# Reading the interface between a minibinder and a UpxY antiterminator

The target is a bacterial transcription antiterminator of the UpxY family. Its binding site spans strands and neighbouring loops, where positively charged lysines and arginines lie among aromatic and aliphatic side chains.

Target sequence: MNALLNAHTKRGCDSPPHIGFASNVSPEAQSSQTGVSSEYVQQEGYNWFVLRATYNRVNAAVEKAKKNDIKTYVPMHYVLKVIAGKKKRIQQPLLPNFLFIYATREQSDSFVKKTVDAPISFIKYYLDKTLPPEANGKNPPLIIPYNAMINFIKATSTDSEHVRIVTAEQCHYKSGDKVRVIAGDFKGVVGKVARIAGQQRIVVEISGLCLVATAYIPTDFIEIVK

Starting binder, a helical design of 80 residues: MTTREYLEEGYDEFAKGATDDENEFYDALDRMYRYAQQNMPEEAREKALKFLELLDDKDVDNPKDFRKLFDEFLEKEEKQ

This is the structural model for those sequences.
């Protein structure tokens, strides 16, 4: 009888739980479909490194990684293109020429190393400018913290056409509070609420690399994280 | 636009922030690559890719040489 007791909870159509939002318990590897693998269980001594494979050579780098049993992630997104006069949804890299590998430092060094047989390497480290140079005079490779990388994978492994790389100038942050998405395709993503081109989105930062915006997120789908 | 004009615009994308810092240098290569893929017709795009490979192959570490190498590249390509 009391209508106020019913007004605080959305009672929309209940969708079944989405497959794949629990990365370490999901056997379906998104990497075969979107560049994401559910095999990214945290391992001692392993780090997420950021690599470039210049000039559309990401596929060759992924094949090299497979041959060396190195796990990779390549973020993809959908765009609409006109092909033969028709609009089609196609997948393309979210970060062209980038891939992420999960490896020990020794494995990643061997993976990127120039050799006598291949004196020009198309695979390069992305470097961490915030750290002092190593003995070779170069900054160390950028390492993405494990939890930040899982969060990035969650944000970028959806079918949404609206996930995109954004600049800081595009982000009109609401409060700066850290939030978690509690419903929808981005459930589990943590980031900051911003308006981007007039739409509320969650912004995920990979420190030293990029900002990624989700699709539109309704306020009811988010909660503040402390 | 002519091929040369497209290539100059692509170079302008590269030159934004191209420095002796390795991340910024490869960021700059990626900017010109992306500009070429999105904006250039096939002939200009193919030449832009040749230039990007030249820079990567030469291991150039002095920003003063970027424009010089680009100008030399353009002259060579126009004589073909």
């Amino acid at each position: 009888m009391n209508a106020l007791l019913n007004a605080h909870t959305k009672r929309g159509c209940d969708s079944p739980p989405h497959i794949g939002f629990a990365s370490n318990v999901s056997p379906e590897a998104q990497s075969s479909q979107t560049g994401v693998s559910s095999e990214y269980v945290q391992q001692e001594g392993y780090n997420w490194f950021v690599l470039r494979a210049t000039y559309n050579r990401v596929n060759a780098a992924v094949e090299k990684a497979k041959k060396n049993d190195i796990k990779t992630y390549v973020p993809m997104h959908y765009v609409l293109k006109v092909i033969a006069g028709k609009k089609k949804r196609i997948q393309q890299p979210l970060l062209p020429n980038f891939l992420f590998i999960y490896a020990t430092r020794e494995q990643s060094d061997s993976f990127v190393k120039k050799t006598v047989d291949a004196p020009i390497s198309f695979i390069k480290y992305y470097l961490d400018k915030t750290l002092p140079p190593e003995a070779n005079g170069k900054n160390p490779p950028l390492i993405i913290p494990y939890n930040a990388m899982i969060n990035f994978i969650k944000a970028t492994s959806t079918d949404s056409e609206h996930v995109r790389i954004v600049t800081a100038e595009q982000c009109h942050y609401k409060s700066g509070d850290k939030v978690r998405v509690i419903a929808g395709d981005f459930k589990g993503v943590v980031g900051k609420v911003a308006r981007i081109a007039g739409q509320q989105r969650i912004v995920v930062e990979i420190s030293g690399l990029c900002l990624v915006a989700t699709a539109y997120i309704p306020t009811d789908f988010i909660e503040i994280v402390k | 636009m002519t091929t040369r004009e497209y290539l100059e615009e692509g170079y302008d994308e590269f030159a934004k922030g191209a420095t002796d810092d390795e991340n910024e240098f490869y960021d700059a290569l990626d900017r010109m690559y992306r500009y070429a893929q999105q904006n250039m017709p096939e002939e200009a795009r193919e030449k832009a890719l040749k230039f990007l490979e030249l820079l990567d192959d030469k291991d150039v570490d002095n920003p003063k040489d970027f424009r010089k190498l680009f100008d030399e590249f353009l002259e060579k390509e126009e004589k073909q």

All structures and binding outcomes here are computed predictions, and none comes from an experiment.

At the start, most contacts come from the binder's helix 2, which meets target residues including Arg52, Tyr55 and Leu127. The preceding loop and helix 3 also touch the target. Each trial alters the best design so far and is compared with it.

## The acidic face of helix 2

Binder Glu22 rests against target Leu127 and forms a salt bridge with target Lys138. What happens when Glu22Ser puts a small, neutral side chain there?

Result: Predicted binding is reduced, and Glu22 stays. The variant cannot be placed reliably on the target, so its contacts are unknown. A likely cause is the loss of the negative charge that pairs with the lysine.

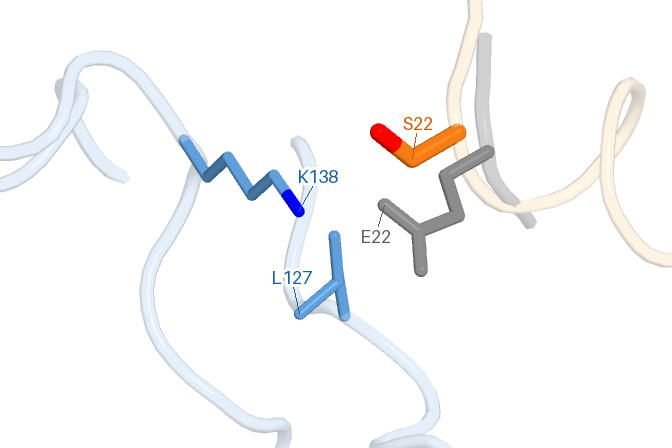
Glu22Ser, with the old side chain in gray, the new one in orange, and target Leu127 and Lys138 in blue. These views use one predicted model apiece and draw its polar contacts as dashes; the text counts only contacts that most of the models share.

Two turns along the helix, binder Asp30 makes a hydrogen bond to target Asn97. How does Asp30Ala fare?

Result: Predicted affinity falls, and the change is dropped. No dependable model of the complex emerges, but a methyl side chain cannot make a hydrogen bond, which plausibly accounts for the loss.

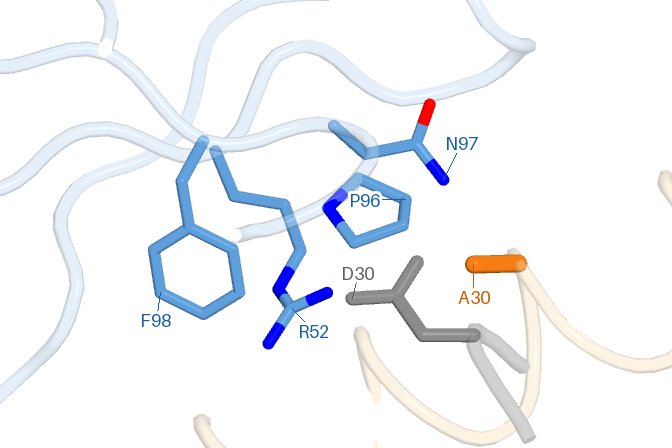
Asp30Ala, with target Arg52, Pro96, Asn97 and Phe98.

## The end of helix 3

Binder Asp57 has no persistent contact with the target. Asp57Glu keeps its charge and adds one methylene group. What does that do?

Result: Predicted binding is greatly improved, making this the best design so far. Glu57 now lies against target Ile120, while binder Glu24 loses its salt bridge with target Lys129. The extra length probably brings the side chain's nonpolar stem within reach of the isoleucine.

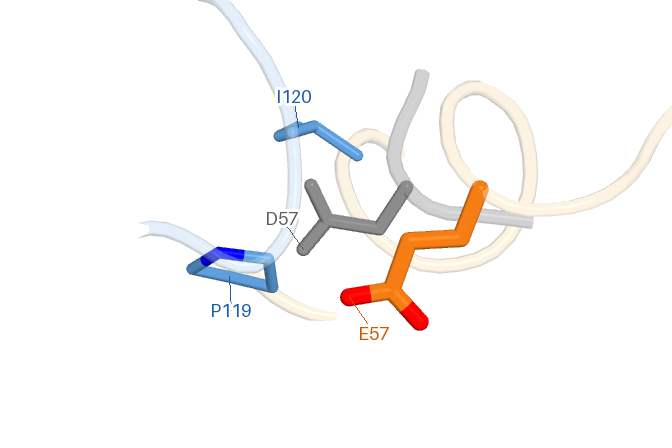
Asp57Glu, beside target Pro119 and Ile120.

Next door, binder Asp56 touches target Ile120, hydrogen-bonds to target Tyr55 and forms a salt bridge with target Lys124. What follows when Asp56Leu exchanges its carboxylate for hydrocarbon?

Result: Predicted affinity rises, and Leu56 is carried forward with Glu57. The leucine nestles among target Tyr55, Ile120 and Phe122, and binder Glu53 gains a salt bridge with target Arg57. This largely nonpolar patch probably suits leucine better than a carboxylate, which is costly to strip of water even when it finds polar partners.

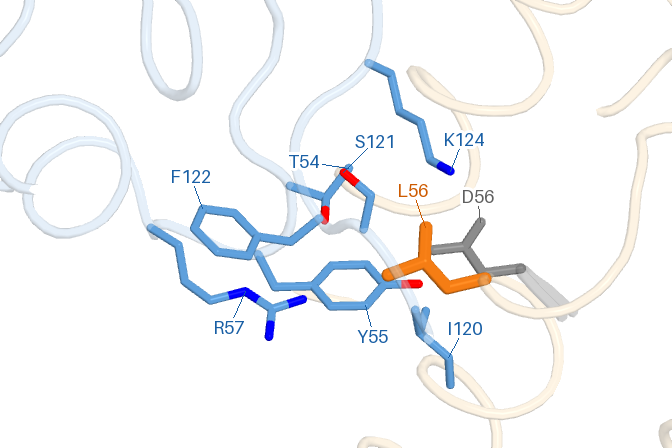
Asp56Leu, among target residues including Tyr55, Ile120, Phe122 and Lys124.

## The first turn of helix 2

Binder Glu22 now touches both Leu127 and Lys138 of the target, still pairing with the lysine's charge. How does the neutral amide of Glu22Asn compare?

Result: The change reduces predicted binding and is not kept. Asn22 still touches Leu127 but loses Lys138, although binder Glu24 regains its bridge to target Lys129. As with serine, the missing charge is the likely explanation.

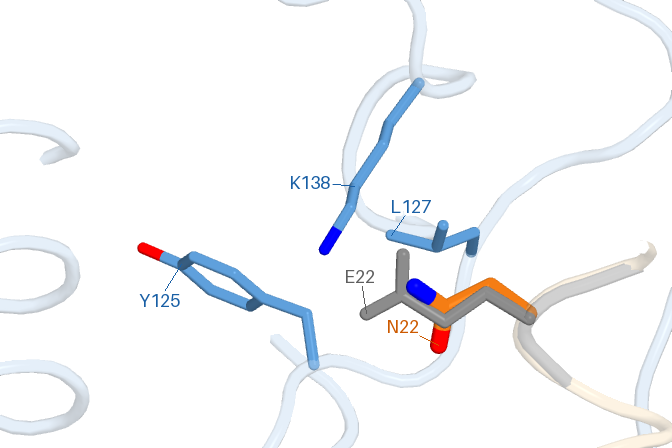
Glu22Asn near target Tyr125, Leu127 and Lys138, with the old binder laid onto the new pose.

## Along helix 3

Binder Leu56 contacts target Tyr55, Ile120 and Phe122. Leu56Ala keeps the position nonpolar and makes it smaller. What should we expect?

Result: Predicted affinity falls sharply, so leucine stays. Ala56 only grazes Tyr55, the binder shifts, and its Glu22 no longer lies closely against target Lys138. The patch seems to need enough hydrocarbon to span its side chains.

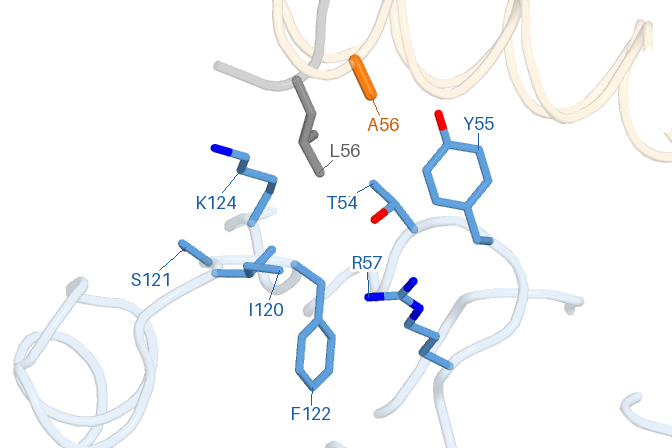
Leu56Ala, with target residues including Tyr55, Ile120 and Phe122.

Earlier in the helix, binder Ala48 makes no lasting target contact. What comes of adding a hydroxyl with Ala48Ser?

Result: Predicted binding is essentially unchanged, and Ala48 is retained. The modelled binder moves, but Ser48 also finds no regular partner on the target, which may be why the change matters little.

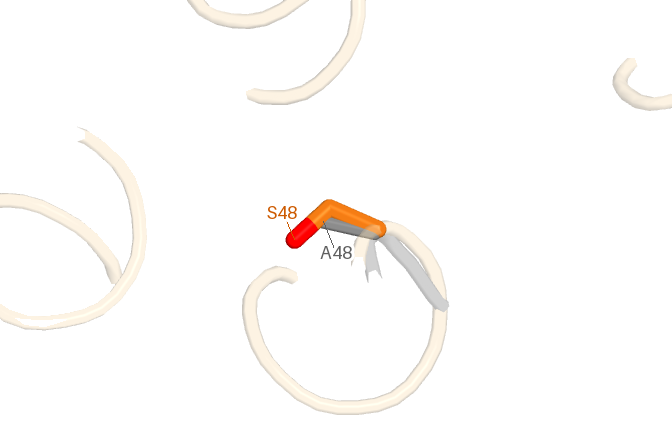
Ala48Ser, with the old binder laid onto the new pose and no target residue near enough to draw.

## Helix 2 and the loop leading into it

In the binder's loop, Asp21 lies against target Lys129 in a salt bridge, while Leu29 of helix 2 touches target Tyr55. How does the design respond to Asp21Pro/Leu29Phe?

Result: Predicted binding is greatly reduced, and neither change is kept. Pro21 has no stable target contact, and Phe29 meets target Leu5 and His8 in a shifted complex. Binder Asp20 and Glu22 pair with Lys129, but Glu22 loses target Lys138, and binder Asp30 loses the bridge to target Arg52 that it has in the best design so far. A stiffer, less acidic loop or the bulky ring could be responsible, and this trial cannot separate them.

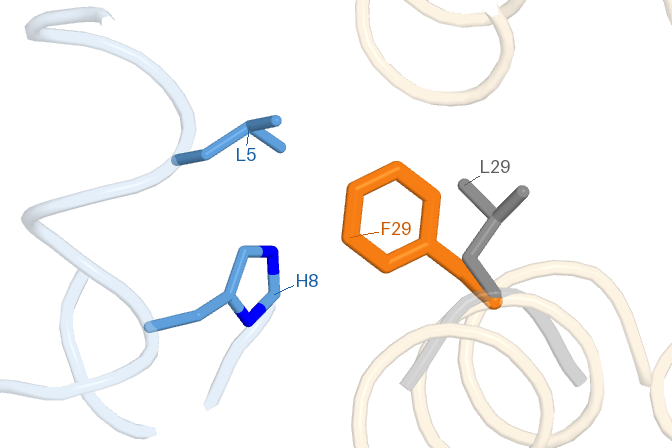
Leu29Phe near target Leu5 and His8, with the old binder laid onto the new pose.

Binder Asn23 sits against target Tyr126 and Leu127. Its backbone hydrogen-bonds to target Arg52, and its side chain to the backbone of Leu127. What does the nonpolar replacement Asn23Val do?

Result: There is a large fall in predicted affinity, and Asn23 stays. The variant's position on the target is uncertain. Valine's side chain cannot hydrogen-bond to the target backbone, which suggests that the small amide has a specific role here.

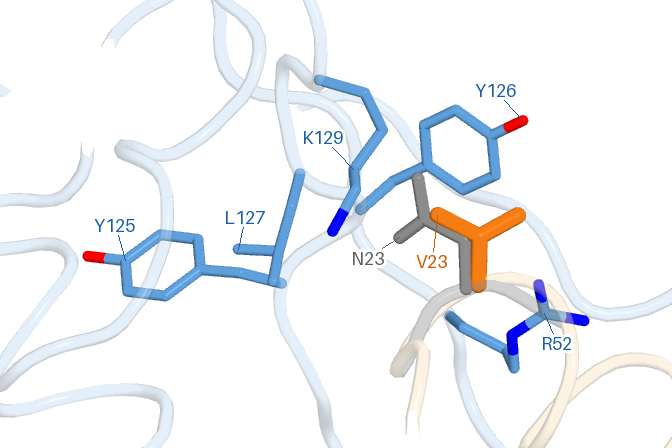
Asn23Val laid onto the earlier design's pose, with target Arg52, Tyr125, Tyr126, Leu127 and Lys129.

## Around target Tyr55

Binder Leu29 and, on helix 3, Leu52 both touch target Tyr55, and the backbone of Leu52 hydrogen-bonds to it. What if Leu29Val/Leu52Val shortens both side chains?

Result: Predicted binding is reduced, and both leucines remain. Val52 still touches Tyr55 but lacks the hydrogen bond, and Val29 loses contact. The binder resettles, with its Leu49 against Tyr55 and its Glu53 hydrogen-bonded to that residue. Three polar links disappear: binder Asn23 to target Arg52, binder Asp30 to the Tyr55 backbone, and Glu53 to target Arg57. These losses probably outweigh the gains, though neither valine can be blamed alone.

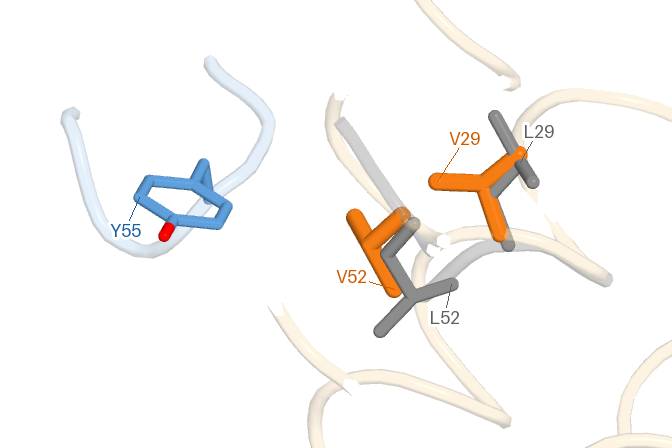
Leu29Val/Leu52Val, with target Tyr55.

Asp21Met/Leu52Trp replaces the binder's acid that pairs with target Lys129 and enlarges the side chain against target Tyr55. How does this more hydrophobic pair fare?

Result: Predicted affinity falls steeply, and the pair is discarded. There is no trustworthy arrangement of the complex to inspect. The lost charge, crowding by tryptophan, or both could be the cause.

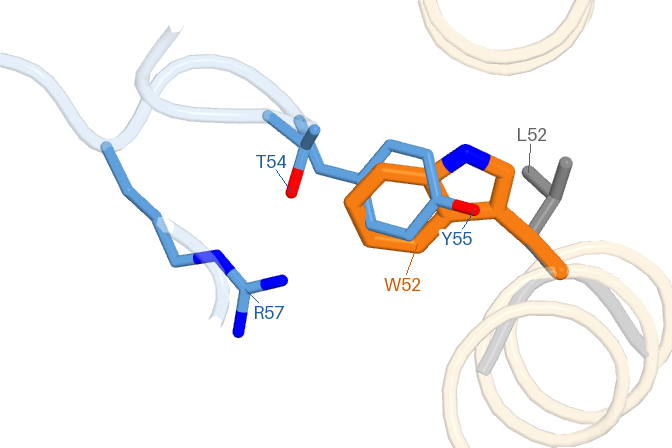
Leu52Trp laid onto the earlier design's pose, with target Thr54, Tyr55 and Arg57.

Binder Glu53, also on helix 3, touches target Tyr55 and forms a salt bridge with target Arg57. What is the effect of Glu53Lys?

Result: Predicted binding is much reduced, so Glu53 stays. The binder shifts, bringing its Lys53, Tyr33 and Leu49 against target Ile120 and its Tyr26 against target Phe122. Its Leu29 contact and Leu52 hydrogen bond with Tyr55 are lost, as is its Asp30 bridge to target Arg52. Turning attraction to Arg57 into repulsion plausibly drives the rearrangement.

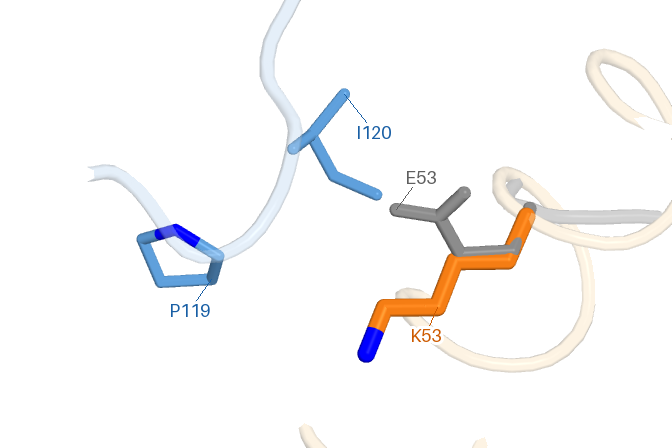
Glu53Lys near target Pro119 and Ile120, with the old binder laid onto the new pose.

## The two ends of helix 2

Binder Glu22 contacts target Leu127 and pairs with target Lys138. What happens when Glu22Asp shortens it by one carbon?

Result: Predicted binding is about the same, and the design keeps Glu22. Asp22 preserves both contacts, including the salt bridge. Taken with serine and asparagine, this suggests that charge matters more than length here.

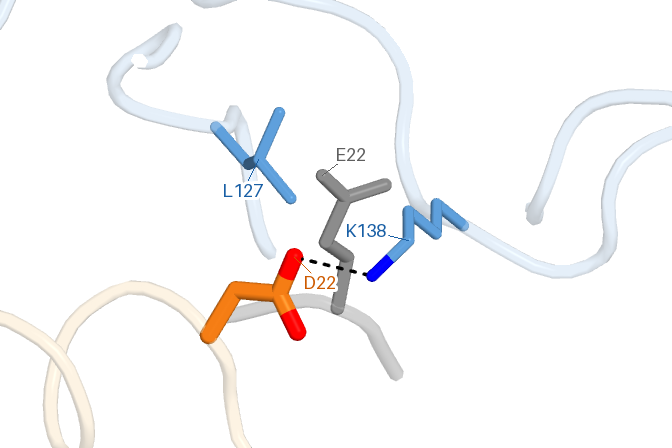
Glu22Asp, beside target Leu127 and Lys138.

Toward the other end of the helix, neither Arg34 nor Gln38 of the binder consistently touches the target. How does Arg34Asn/Gln38Glu compare?

Result: Predicted affinity rises greatly, and this becomes the best design so far. Neither new residue makes a lasting target contact. Elsewhere, binder loop residues Asp59 and Asp61 gain salt bridges with target Lys114 and Lys138 respectively, while binder Leu29 leaves target Tyr55. A more negative binder may suit this basic site, but local contacts do not explain the gain, and neither change can take the credit alone.

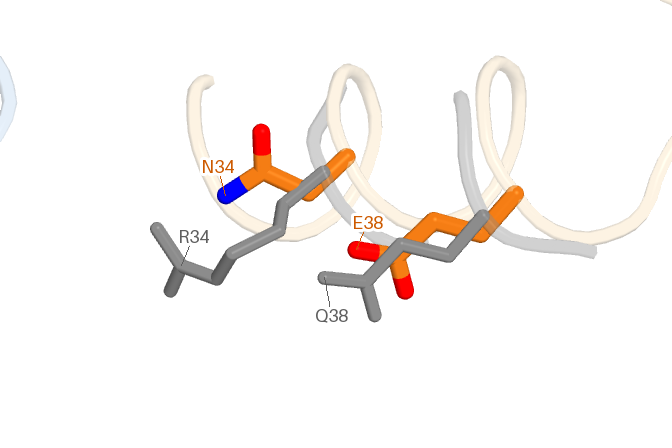
Arg34Asn/Gln38Glu, with no target residue near enough to draw.

Back near the start of the helix, binder Asn23 hydrogen-bonds with target Arg52 and Leu127 and lies beside target Tyr126. What does an aromatic ring bring in Asn23Tyr?

Result: Predicted binding is strongly reduced, and asparagine is retained. The prediction yields no reliable placement. Like valine, tyrosine probably cannot reproduce the amide's bond to the Leu127 backbone, and its size may add crowding.

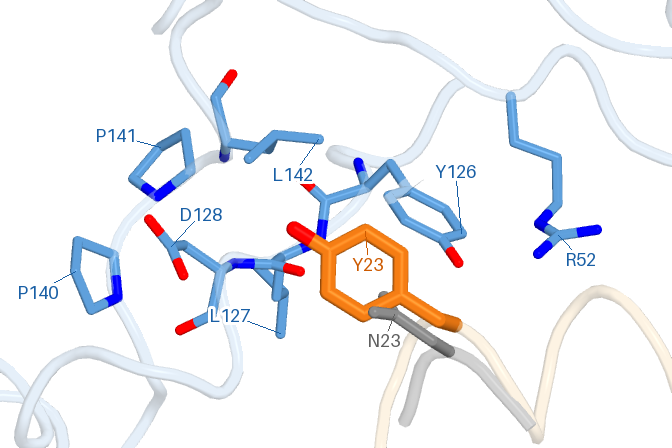
Asn23Tyr laid onto the earlier design's pose, with target residues including Arg52, Tyr126 and Leu127.

## Helix 1

Binder Glu9 has no regular partner on the target. What follows when Glu9Lys reverses its charge?

Result: The change leaves predicted binding roughly unchanged and is not carried forward. Lys9 likewise makes no sustained target contact. Net charge alone therefore seems a poor guide, and where a charge sits probably matters.

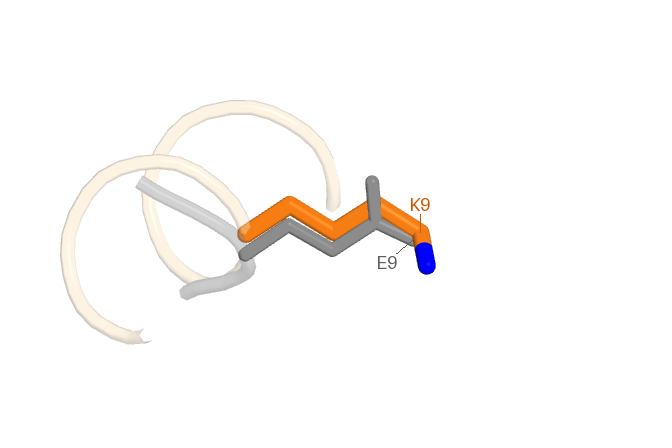
Glu9Lys, with no target residue close enough to be shown.

## The whole interface

The best design overall carries Arg34Asn/Gln38Glu/Asp56Leu/Asp57Glu. Its predicted binding is greatly improved over the start, and its interface is modelled with confidence.

Final sequence: MTTREYLEEGYDEFAKGATDDENEFYDALDRMYNYAQENMPEEAREKALKFLELLLEKDVDNPKDFRKLFDEFLEKEEKQ

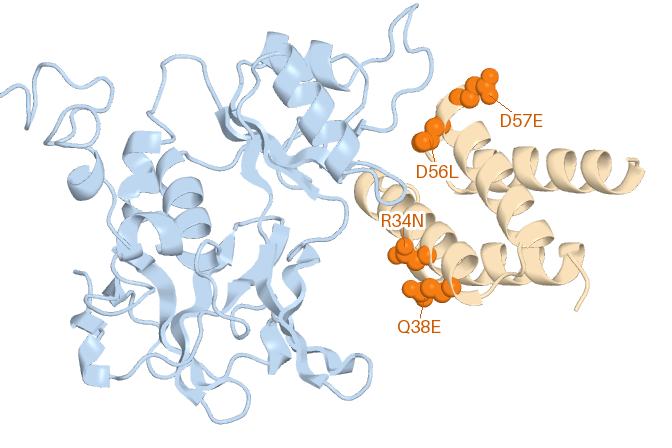
The final complex, with the target in pale blue, the binder in pale orange, and side chains that differ from the start as orange spheres.

What, then, does this target want from a binder? The predictions favor acids facing its basic residues. In the final model, binder Asp21 and Glu24 pair with target Lys129, binder Glu22 and Asp61 with target Lys138, and binder Asp27 and Asp30 with target Arg52. Binder Glu53 meets target Arg57, and binder Asp59 meets target Lys114. Either acid serves at binder position 22, while position 23 favors asparagine, whose amide bonds to the target backbone.

For the nonpolar patch, the predictions favor a leucine-sized side chain at binder position 56, against target Tyr55 and Phe122, and glutamate at 57, long enough to reach target Ile120. Binder Tyr26, Tyr33 and Leu52 supply further close contacts. Away from direct contact, binder Asn34 and Glu38 are favored as a pair.

On the binder, the predictions argue against removing the charge at 22 or 30, reversing it at 53, putting valine or tyrosine at 23, and shrinking 56 to alanine. The replacements at 21, 29 and 52 are also disfavored, though that evidence comes only from paired changes.